A phenylalanine on a helix, with a tryptophan among its neighbours at the site, gives this target an aromatic patch bordered by polar side chains and a glycine-rich loop. The target is a bacterial addiction module antidote protein of the HigA family, and the binder is an antibody Fv. All the structures and changes in binding here come from computation, not measurement.

Target: MPMKNSPHPGGFVLRQCIQPLGLTITDAAAALGVTRTTLSELVNEKRGVSPEMAVRLSKVFGGSAETWLVQQAHYDLAQVQADRIKLKRLVLTERQGD

Starting binder: VH: QVQLQESGPGLVKPSETLSLTCTVSGGSITSKGRYWGWIRQPPGKGLEWIGSIIGGKFTEYNPSLKSRVTISVDTSKNQFSLKMNSMTAADTAVYYCARGTRFQDGGQFVPFNQNIDYWGQGTLVTVSS VL: QSALTQPPSVSGAPGQRVAISCTGSSAIIGFGILIHWYQQLPRTAPKLLIYGGSNRPSGVPDRFSGSQSGTSASLVITGLQPEDEADYFCQSIDFFPETAVFGTGTKVTVL

The predicted pose of the binder on its target:
Amino acid sequence: MPMKNSPHPGGFVLRQCIQPLGLTITDAAAALGVTRTTLSELVNEKRGVSPEMAVRLSKVFGGSAETWLVQQAHYDLAQVQADRIKLKRLVLTERQGD
Amino acid sequence: QVQLQESGPGLVKPSETLSLTCTVSGGSITSKGRYWGWIRQPPGKGLEWIGSIIGGKFTEYNPSLKSRVTISVDTSKNQFSLKMNSMTAADTAVYYCARGTRFQDGGQFVPFNQNIDYWGQGTLVTVSS
Amino acid sequence: QSALTQPPSVSGAPGQRVAISCTGSSAIIGFGILIHWYQQLPRTAPKLLIYGGSNRPSGVPDRFSGSQSGTSASLVITGLQPEDEADYFCQSIDFFPETAVFGTGTKVTVL
């Protein structure tokens, strides 16, 4: 599967938290204590899940804040084109004294 | 209390479209936080999730099957259906309809906890000339 | 599709303990993503056996227990009985693309 097709965590908030519970973006934003614009940017994948947002999602919808953050980290890593970063492992050997 | 029953043909010719229907009783297919889906099991093999519909509105599909699968609802009959195009012998399996949920005991929603709490009996679909 | 790996089979004599492992990537198991277990008796539909890592639905004997740590989960059957001979499947969600994922399945044989 192409890496660029992986869903952003904001999509999970929309499809698995907001929509199944029948909430509007306005209602969900109020529950999270954020502006409608902030939540809209998250669910439209213009903004990631920050540590503060992870706590808010955890308190309102459940799951641990750590779970929300780890899923954001997995997504962020998937966006990195690792094969375009060409580096060598340092080869460090303790030098023996004479 | 929730019961699911599959209906549809048990034999499908290669390249044709499978059409199955699941009739739900004891609950509404538009209930919040409920997933209504299809799972299949080739004879002697494991379980494969095909797709689901959430609250009668939002569909999710197994990416490997998405190009040939459609799940739809008829809310007036409290039914949801599977259509799968271009059937081959590899699609021979027992097909189950099922309900999933993200609510745990006590009614608390848990976003990372989707389990499948009701299964239909299953219907064998054979793809043969 | 992501995989949850289980041993193909385990066996034990009546009264013994068997354990079934379920392992996968951190995207589908671990860090608060919880595992469910299903029992499939011969020629029947699967039945929910353990949900949310360790919870038993009403009617499931306490000789069935679940746990998870890291990217691994375990179903343990103590006091193994002949009626426990079945296939057992673990299940999680794949956070990307948010789909249900089943383990490869384990046949439990009672000797």
């Amino acid at each position: 599967m192409p890496m660029k097709n992986s869903p952003h965590p904001g999509g999970f908030v929309l499809r698995q938290c907001i929509q199944p519970l029948g909430l509007t973006i306005t209602d969900a934003a109020a529950a999270l204590g954020v502006t409608r614009t902030t939540l809209s940017e998250l669910v439209n994948e213009k903004r990631g899940v920050s540590p503060e947002m992870a706590v808010r999602l955890s308190k309102v919808f459940g799951g641990s804040a750590e779970t929300w953050l780890v899923q954001q980290a997995h997504y962020d890593l998937a966006q990195v084109q690792a094969d375009r970063i060409k580096l060598k492992r340092l080869v460090l050997t303790e030098r023996q004294g004479d | 209390q929730v019961q699911l029953q599959e209906s549809g043909p048990g034999l499908v010719k290669p390249s044709e479209t499978l059409s199955l229907t699941c009739t739900v009783s004891g609950g509404s297919i538009t209930s919040k936080g409920r997933y209504w889906g299809w799972i299949r099991q080739p004879p002697g093999k494991g379980l494969e999730w095909i797709g689901s519909i959430i609250g009668g509105k939002f569909t999710e599909y197994n990416p490997s099957l998405k190009s040939r699968v459609t799940i739809s609802v008829d809310t007036s009959k409290n039914q949801f259906s599977l259509k799968m195009n271009s059937m081959t012998a590899a699609d021979t399996a027992v097909y189950y309809c099922a309900r999933g949920t993200r609510f745990q005991d006590g009614g608390q929603f848990v976003p990372f906890n989707q389990n499948i709490d009701y299964w239909g009996q299953g219907t064998l679909v054979t793809v043969s000339s | 599709q992501s995989a949850l790996t289980q041993p193909p089979s385990v066996s034990g004599a009546p009264g013994q303990r068997v354990a079934i492992s379920c392992t996968g990537s951190s995207a589908i198991i671990g860090f608060g993503i919880l595992i469910h277990w299903y029992q499939q008796l011969p020629r029947t539909a699967p039945k929910l056996l353990i949900y949310g890592g360790s919870n038993r639905p009403s009617g499931v004997p306490d000789r069935f227990s679940g746990s998870q740590s890291g990217t691994s989960a375990s179903l343990v059957i103590t006091g193994l009985q002949p009626e426990d001979e079945a296939d057992y499947f673990c299940q999680s969600i794949d956070f990307f693309p948010e789909t249900a994922v089943f383990g490869t399945g384990t046949k439990v044989t009672v000797l």

Numbering runs sequentially along each chain. Binder residues are marked heavy or light, and unmarked residues are the target's. Each variant is built on and compared with the reference, meaning the best design so far.

The first mutation is heavy P111L, in CDR-H3, where the proline packs against the target's Phe61, Gly62 and Trp68. This variant is predicted to be a weaker binder than the reference. It has no reliable modelled pose, so I can only suggest that leucine reaches too far for this spot or loosens a loop that proline holds in shape.

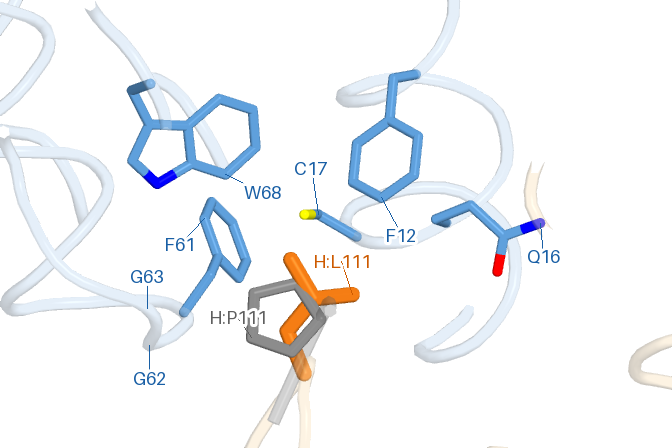
Heavy P111L near Phe61, Gly62 and Trp68, with the old side chain gray, the new one orange and target residues blue. The close-ups each come from a single predicted structure, whose polar contacts are dashed; the discussion ignores those that don't recur across predictions.

Next is heavy E60S+F109I with light S26D. Heavy Glu60 forms a salt bridge with Arg15, heavy Phe109 lies against Cys17 and Leu21, and light Ser26 hydrogen-bonds to His74. For this variant, predicted affinity declines. The binder cannot be placed with confidence, and any of the three mutations could be responsible.

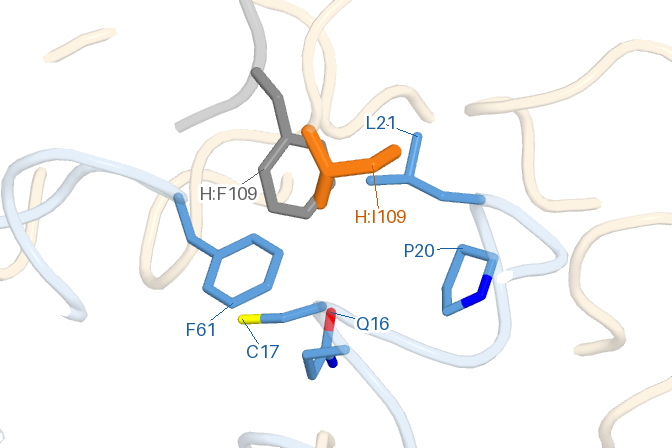
Heavy F109I near Cys17, Leu21 and Phe61.

Heavy F112K comes with light A27S+F96W. Heavy Phe112 sits against Phe12, Gly63, Thr67 and Trp68, light Ala27 grazes Gln71 and His74, and light Phe96 rests on Ser6 and Pro7. With these mutations, binding is expected to decrease sharply. No dependable pose emerges. My main suspect is the lysine, since burying a charge among aromatic rings is costly, but it is not tested alone.

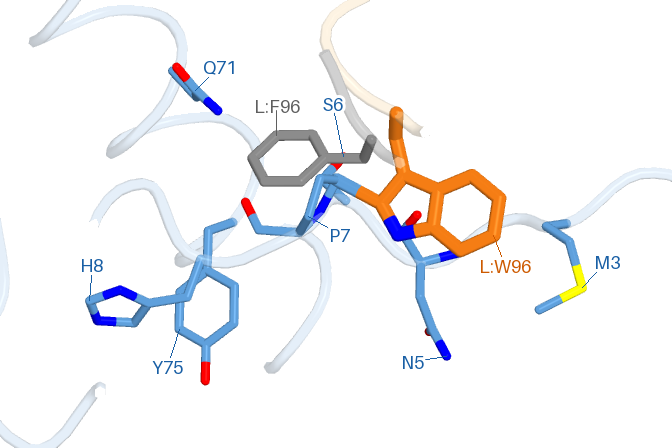
Light F96W near Ser6 and Pro7.

Heavy K32R+E60L with light F96V alters the residues touching Leu21, Arg15 and the Ser6–Pro7 stretch, respectively. Predicted affinity stays level with the reference. The arginine still meets Leu21, the leucine packs against Arg15 in place of the salt bridge, and the valine covers Asn5, Ser6 and Pro7. These positions seem accommodating, though gains and losses could be cancelling.

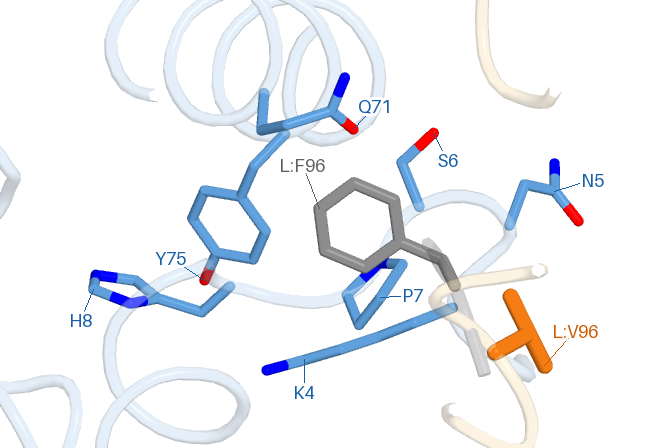
Light F96V near Asn5, Ser6 and Pro7.

Heavy P111Y puts an aromatic ring where proline meets Phe61, Gly62 and Trp68. The model says this weakens the interface. As with leucine, there is no trustworthy pose to inspect, but both results would fit a space too tight for a long side chain.

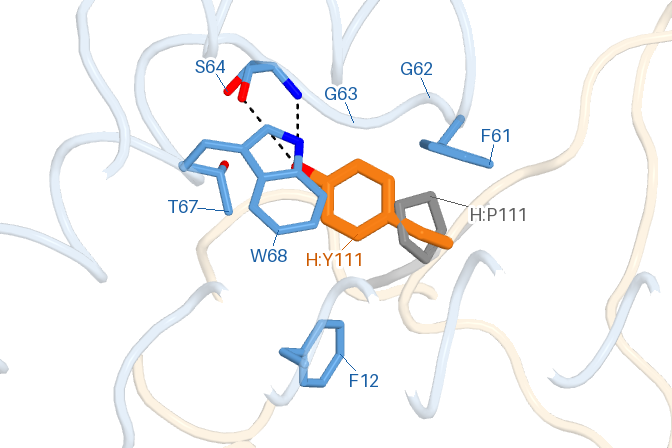
Heavy P111Y near Phe61, Gly62 and Trp68.

Light F96M swaps the CDR-L3 ring on Ser6 and Pro7 for a flexible side chain. The variant is predicted to bind much like the reference. Methionine keeps only the Pro7 contact, while heavy Pro111 picks up Gly63 and light Glu98 picks up Gln16. The target's N-terminal loop apparently does not require an aromatic partner.

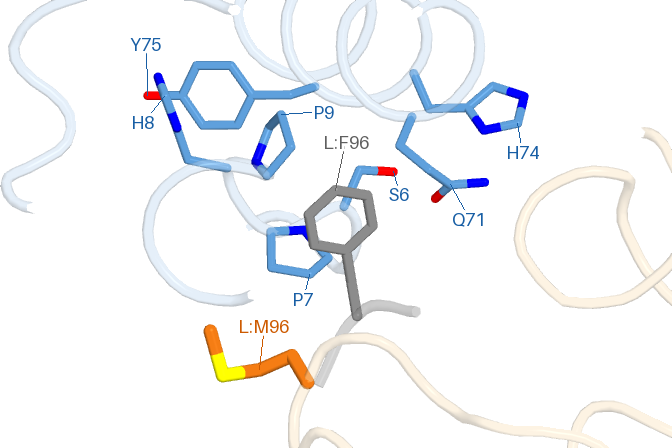
Light F96M near Ser6 and Pro7.

In heavy G33L+E60N+Q108K, the glycine starts with a backbone-to-backbone hydrogen bond to Pro20, the glutamate pairs with Arg15, and the glutamine has no lasting contact. Computed affinity holds steady. Neither the leucine nor the lysine engages the target, and the asparagine only brushes Gln16. Heavy Arg102 gains a hydrogen bond to the Gln16 backbone, which may compensate, and heavy Pro111 trades Trp68 for Phe12. Again the heavy Glu60 salt bridge looks dispensable.

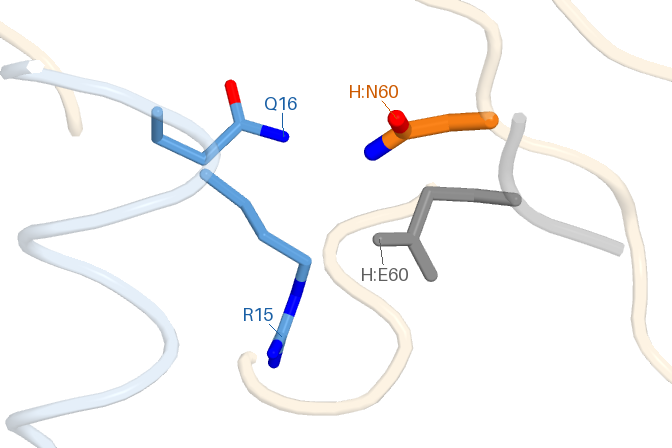
Heavy E60N near Arg15 and Gln16.

Light G32S+F95W changes a glycine that skims Thr67 and a ring lying on Phe12 and Gln71. Binding is expected to stay level. Both replacements keep those contacts, although heavy Glu60 loses its salt bridge and heavy Pro111 loses Trp68. The larger ring finds no new partner, which may be why it brings no evident benefit.

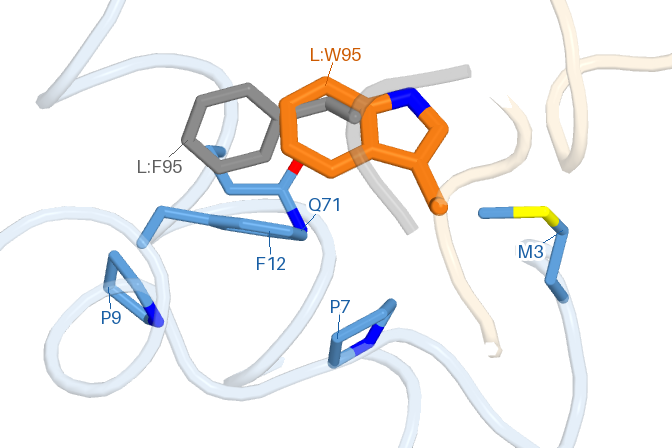
Light F95W near Phe12 and Gln71.

Heavy V110N changes a CDR-H3 valine that has no consistent contact with the target. Predicted affinity rises, and this becomes the reference. The asparagine lightly touches Phe61, Gly62 and Gly63. Heavy Pro111 exchanges Phe61 for Phe12, light Glu98 gains Gln16, and heavy Tyr35 loses its hydrogen bond to Gln16. An amide plausibly suits the exposed backbone of a glycine loop better than valine does, though such faint contacts do not fully explain the gain.

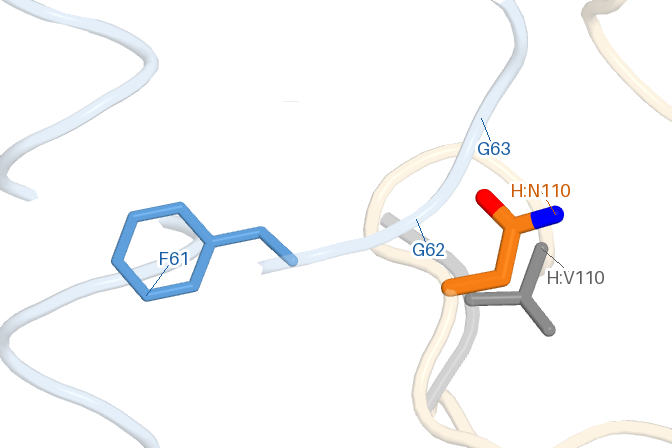
Heavy V110N near Phe61, Gly62 and Gly63.

Now take heavy F112V with light F31L+D94S. Heavy Phe112 contacts Phe12, Gly63, Thr67 and Trp68, light Phe31 packs on Val70 and makes a backbone hydrogen bond to Thr67, and light Asp94 has no steady partner. The model says the interface weakens greatly. The light-chain contacts are preserved, but heavy Val112 only grazes Gly63 and Thr67, and heavy Pro111 loses Trp68. Emptying the space beside Phe12 and Trp68 is the likeliest cause, though it is not isolated.

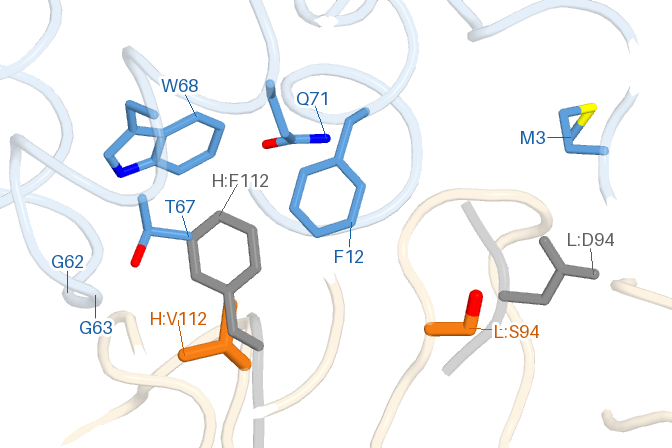
Heavy F112V and light D94S, with Met3, Phe12, Thr67 and Trp68.

Heavy G33L+I54R with light D94S changes the glycine bonded to Pro20, the isoleucine packed on that same proline, and the unengaged aspartate. This variant is a weaker predicted binder than the reference. The leucine touches Pro20 and Leu21 without the backbone bond, the arginine hydrogen-bonds to the Arg15 backbone, and the serine brushes Met3. Meanwhile heavy Phe109 loses Cys17 and Leu21. Since heavy G33L was tolerated in another combination, I suspect the arginine or the joint disturbance of this hydrophobic patch.

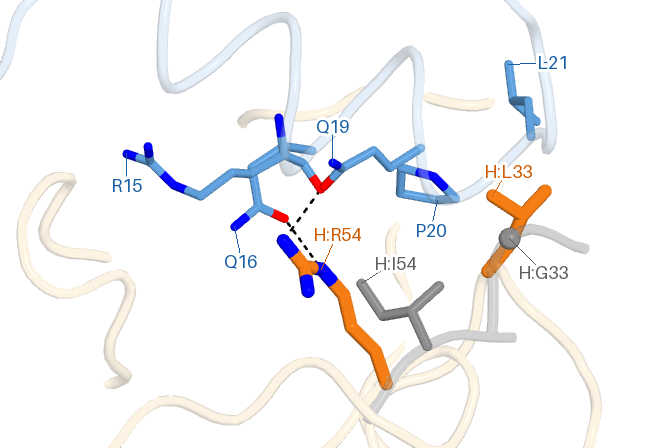
Heavy I54R+G33L near Arg15, Pro20 and Leu21.

Heavy G33D, on its own, replaces the CDR-H1 glycine whose backbone bonds to Pro20. Predicted affinity declines. The aspartate makes no stable contact, and light Glu98 loses a hydrogen bond to Gln16 while heavy Arg102 gains one to that residue's backbone. Leucine could give up the Pro20 bond without a net penalty, so the trouble may be a carboxylate next to a nonpolar surface.

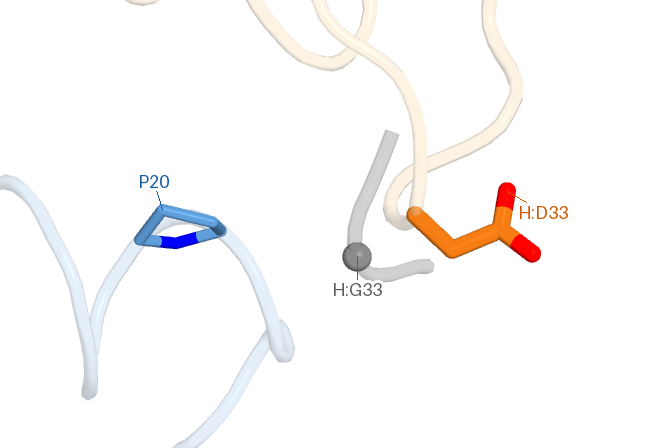
Heavy G33D near Pro20.

Heavy F112M changes only the ring against Phe12, Gly63, Thr67 and Trp68. Binding is expected to decrease. Methionine still reaches Phe12, Thr67 and Trp68, but it misses Gly63, and heavy Pro111 loses Trp68. Hydrophobicity alone seems insufficient here, and a flat, rigid ring probably fills the space better and supports its neighbour.

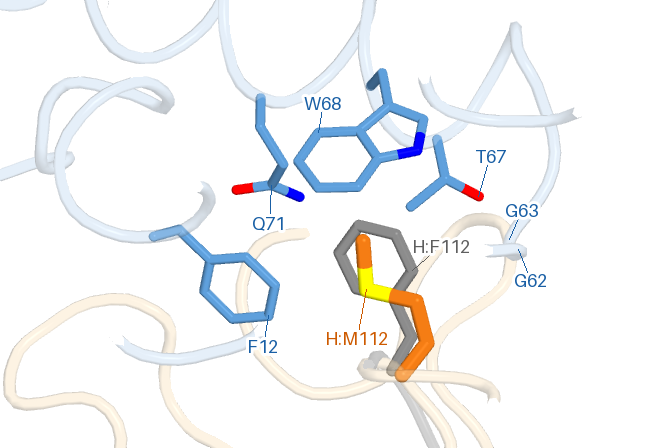
Heavy F112M near Phe12, Gly63, Thr67 and Trp68.

Heavy P111V is paired with light F96V. In the current reference, the proline touches Phe12, Gln16, Cys17, Gly62 and Trp68, and the phenylalanine touches Pro7. Computed affinity rises, so both mutations go into the reference. Heavy Val111 keeps all those partners except Gly62 and adds a backbone-to-backbone hydrogen bond with Phe61, while light Val96 meets Asn5 and Pro7. Heavy Arg102 also bonds to the Gln16 backbone, heavy Phe103 reaches Leu21, and heavy Phe112 reaches Gly62.

Valine offers the backbone NH that proline lacks, while being more compact than leucine or tyrosine. That is an attractive explanation, especially as light F96V appeared in a neutral variant earlier, but neither mutation is tested alone.

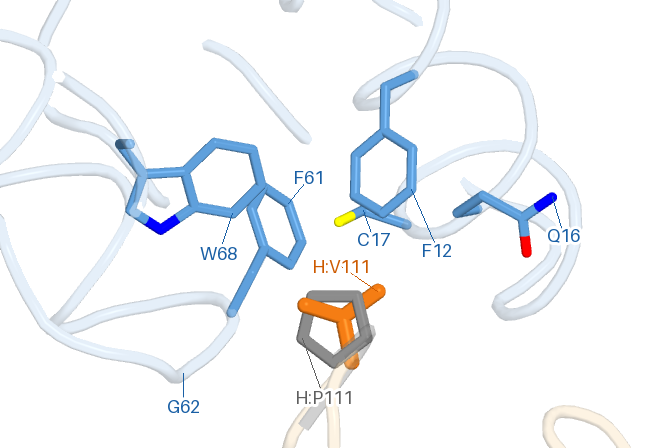
Heavy P111V near Phe12, Cys17, Phe61 and Trp68.

Light F95N removes the ring resting on Phe12 and Gln71. The model says the interface remains about as strong, and the reference is kept. The asparagine holds no steady contact, while heavy Asn110 settles against Gly62 and hydrogen-bonds to the Gly63 backbone. Either this ring contributes little or the extra bonding offsets its loss.

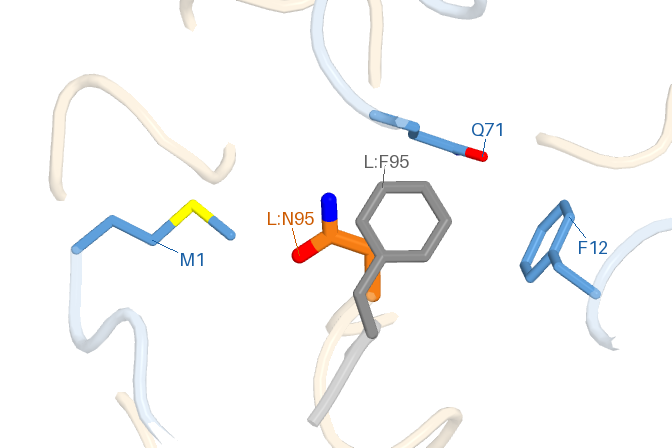
Light F95N near Phe12 and Gln71.

Heavy I54V+F58Y+F109Y makes three conservative swaps. The isoleucine lies on Pro20, heavy Phe58 on Gln19, and heavy Phe109 on Cys17, Leu21 and Phe61. The variant is predicted to be a stronger binder and becomes the reference. Heavy Val54 and heavy Tyr58 keep the same partners. Heavy Tyr109 gives up Cys17 but hydrogen-bonds to the Gln16 backbone while still packing on Leu21 and Phe61. Heavy Asn110 engages Gly62 and the Gly63 backbone, and light Phe31 gains Glu66. A hydroxyl that adds a polar anchor while the ring stays packed could explain the gain, though the credit belongs to the set.

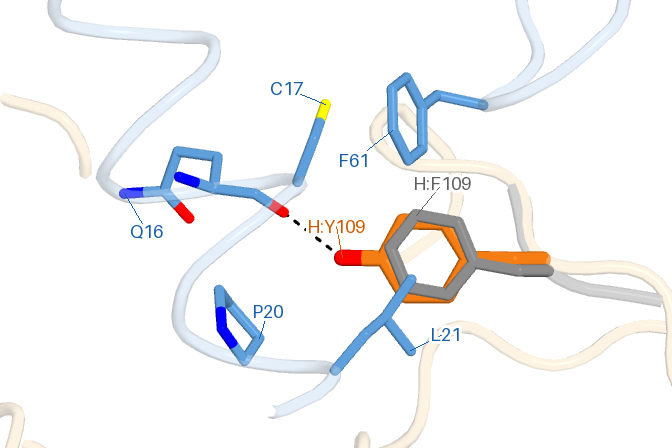
Heavy F109Y near Gln16, Leu21 and Phe61.

Heavy V111Y+F112V reverses the order of small and large side chains in CDR-H3. The valine packs on Phe12, Gln16, Cys17 and Trp68 and bonds to the Phe61 backbone, while the phenylalanine spans Phe12, Gly62, Gly63, Thr67, Trp68 and Gln71. Predicted affinity declines. The tyrosine keeps the backbone bond and contacts Phe12, Cys17, Gly62, Gly63 and Trp68, but heavy Val112 retains only Gly63. Light Phe95 gains Thr67, while heavy Arg102 loses its packing on Gln16 and light Phe31 loses Glu66. A ring one position earlier apparently cannot stand in for heavy Phe112.

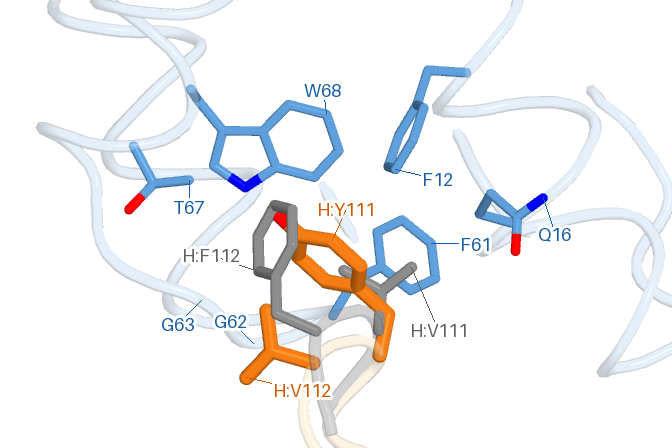
Heavy V111Y+F112V near Phe12, Phe61, Gly63 and Trp68.

The best design overall therefore carries heavy I54V+F58Y+F109Y+V110N+P111V and light F96V. It is predicted to bind far better than the starting antibody, with a confidently modelled interface.

Final binder: VH: QVQLQESGPGLVKPSETLSLTCTVSGGSITSKGRYWGWIRQPPGKGLEWIGSIVGGKYTEYNPSLKSRVTISVDTSKNQFSLKMNSMTAADTAVYYCARGTRFQDGGQYNVFNQNIDYWGQGTLVTVSS VL: QSALTQPPSVSGAPGQRVAISCTGSSAIIGFGILIHWYQQLPRTAPKLLIYGGSNRPSGVPDRFSGSQSGTSASLVITGLQPEDEADYFCQSIDFVPETAVFGTGTKVTVL

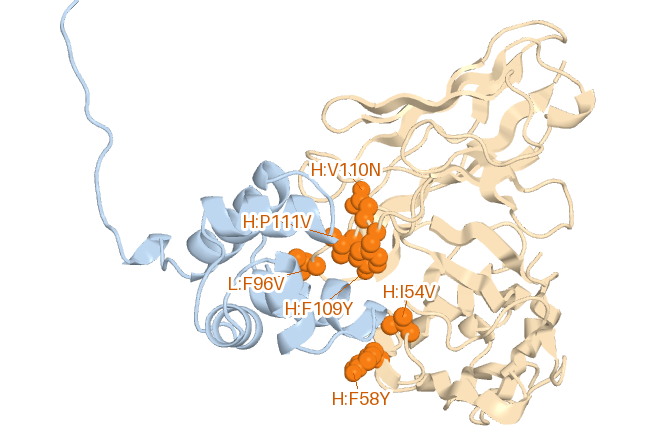
The final complex, with the target pale blue, the binder pale orange and side chains that differ from the start as orange spheres.

For this target, the predictions favor an interface carried by heavy 109 to 112. They favor phenylalanine at heavy 112 against Phe12 and Trp68, preceded at heavy 111 by a compact hydrophobic residue whose backbone can bond to Phe61. Asparagine at heavy 110 suits the glycine loop, and tyrosine at heavy 109 can pack on Leu21 and Phe61 while bonding to the Gln16 backbone. Around Pro20, the best model keeps glycine at heavy 33 and a small hydrophobic residue at heavy 54.

Heavy 60, light 95 and light 96 appear to leave more freedom. The predictions argue against replacing the heavy 112 ring with a smaller, flexible or charged side chain, putting leucine or tyrosine at heavy 111, or bringing charge up against Pro20.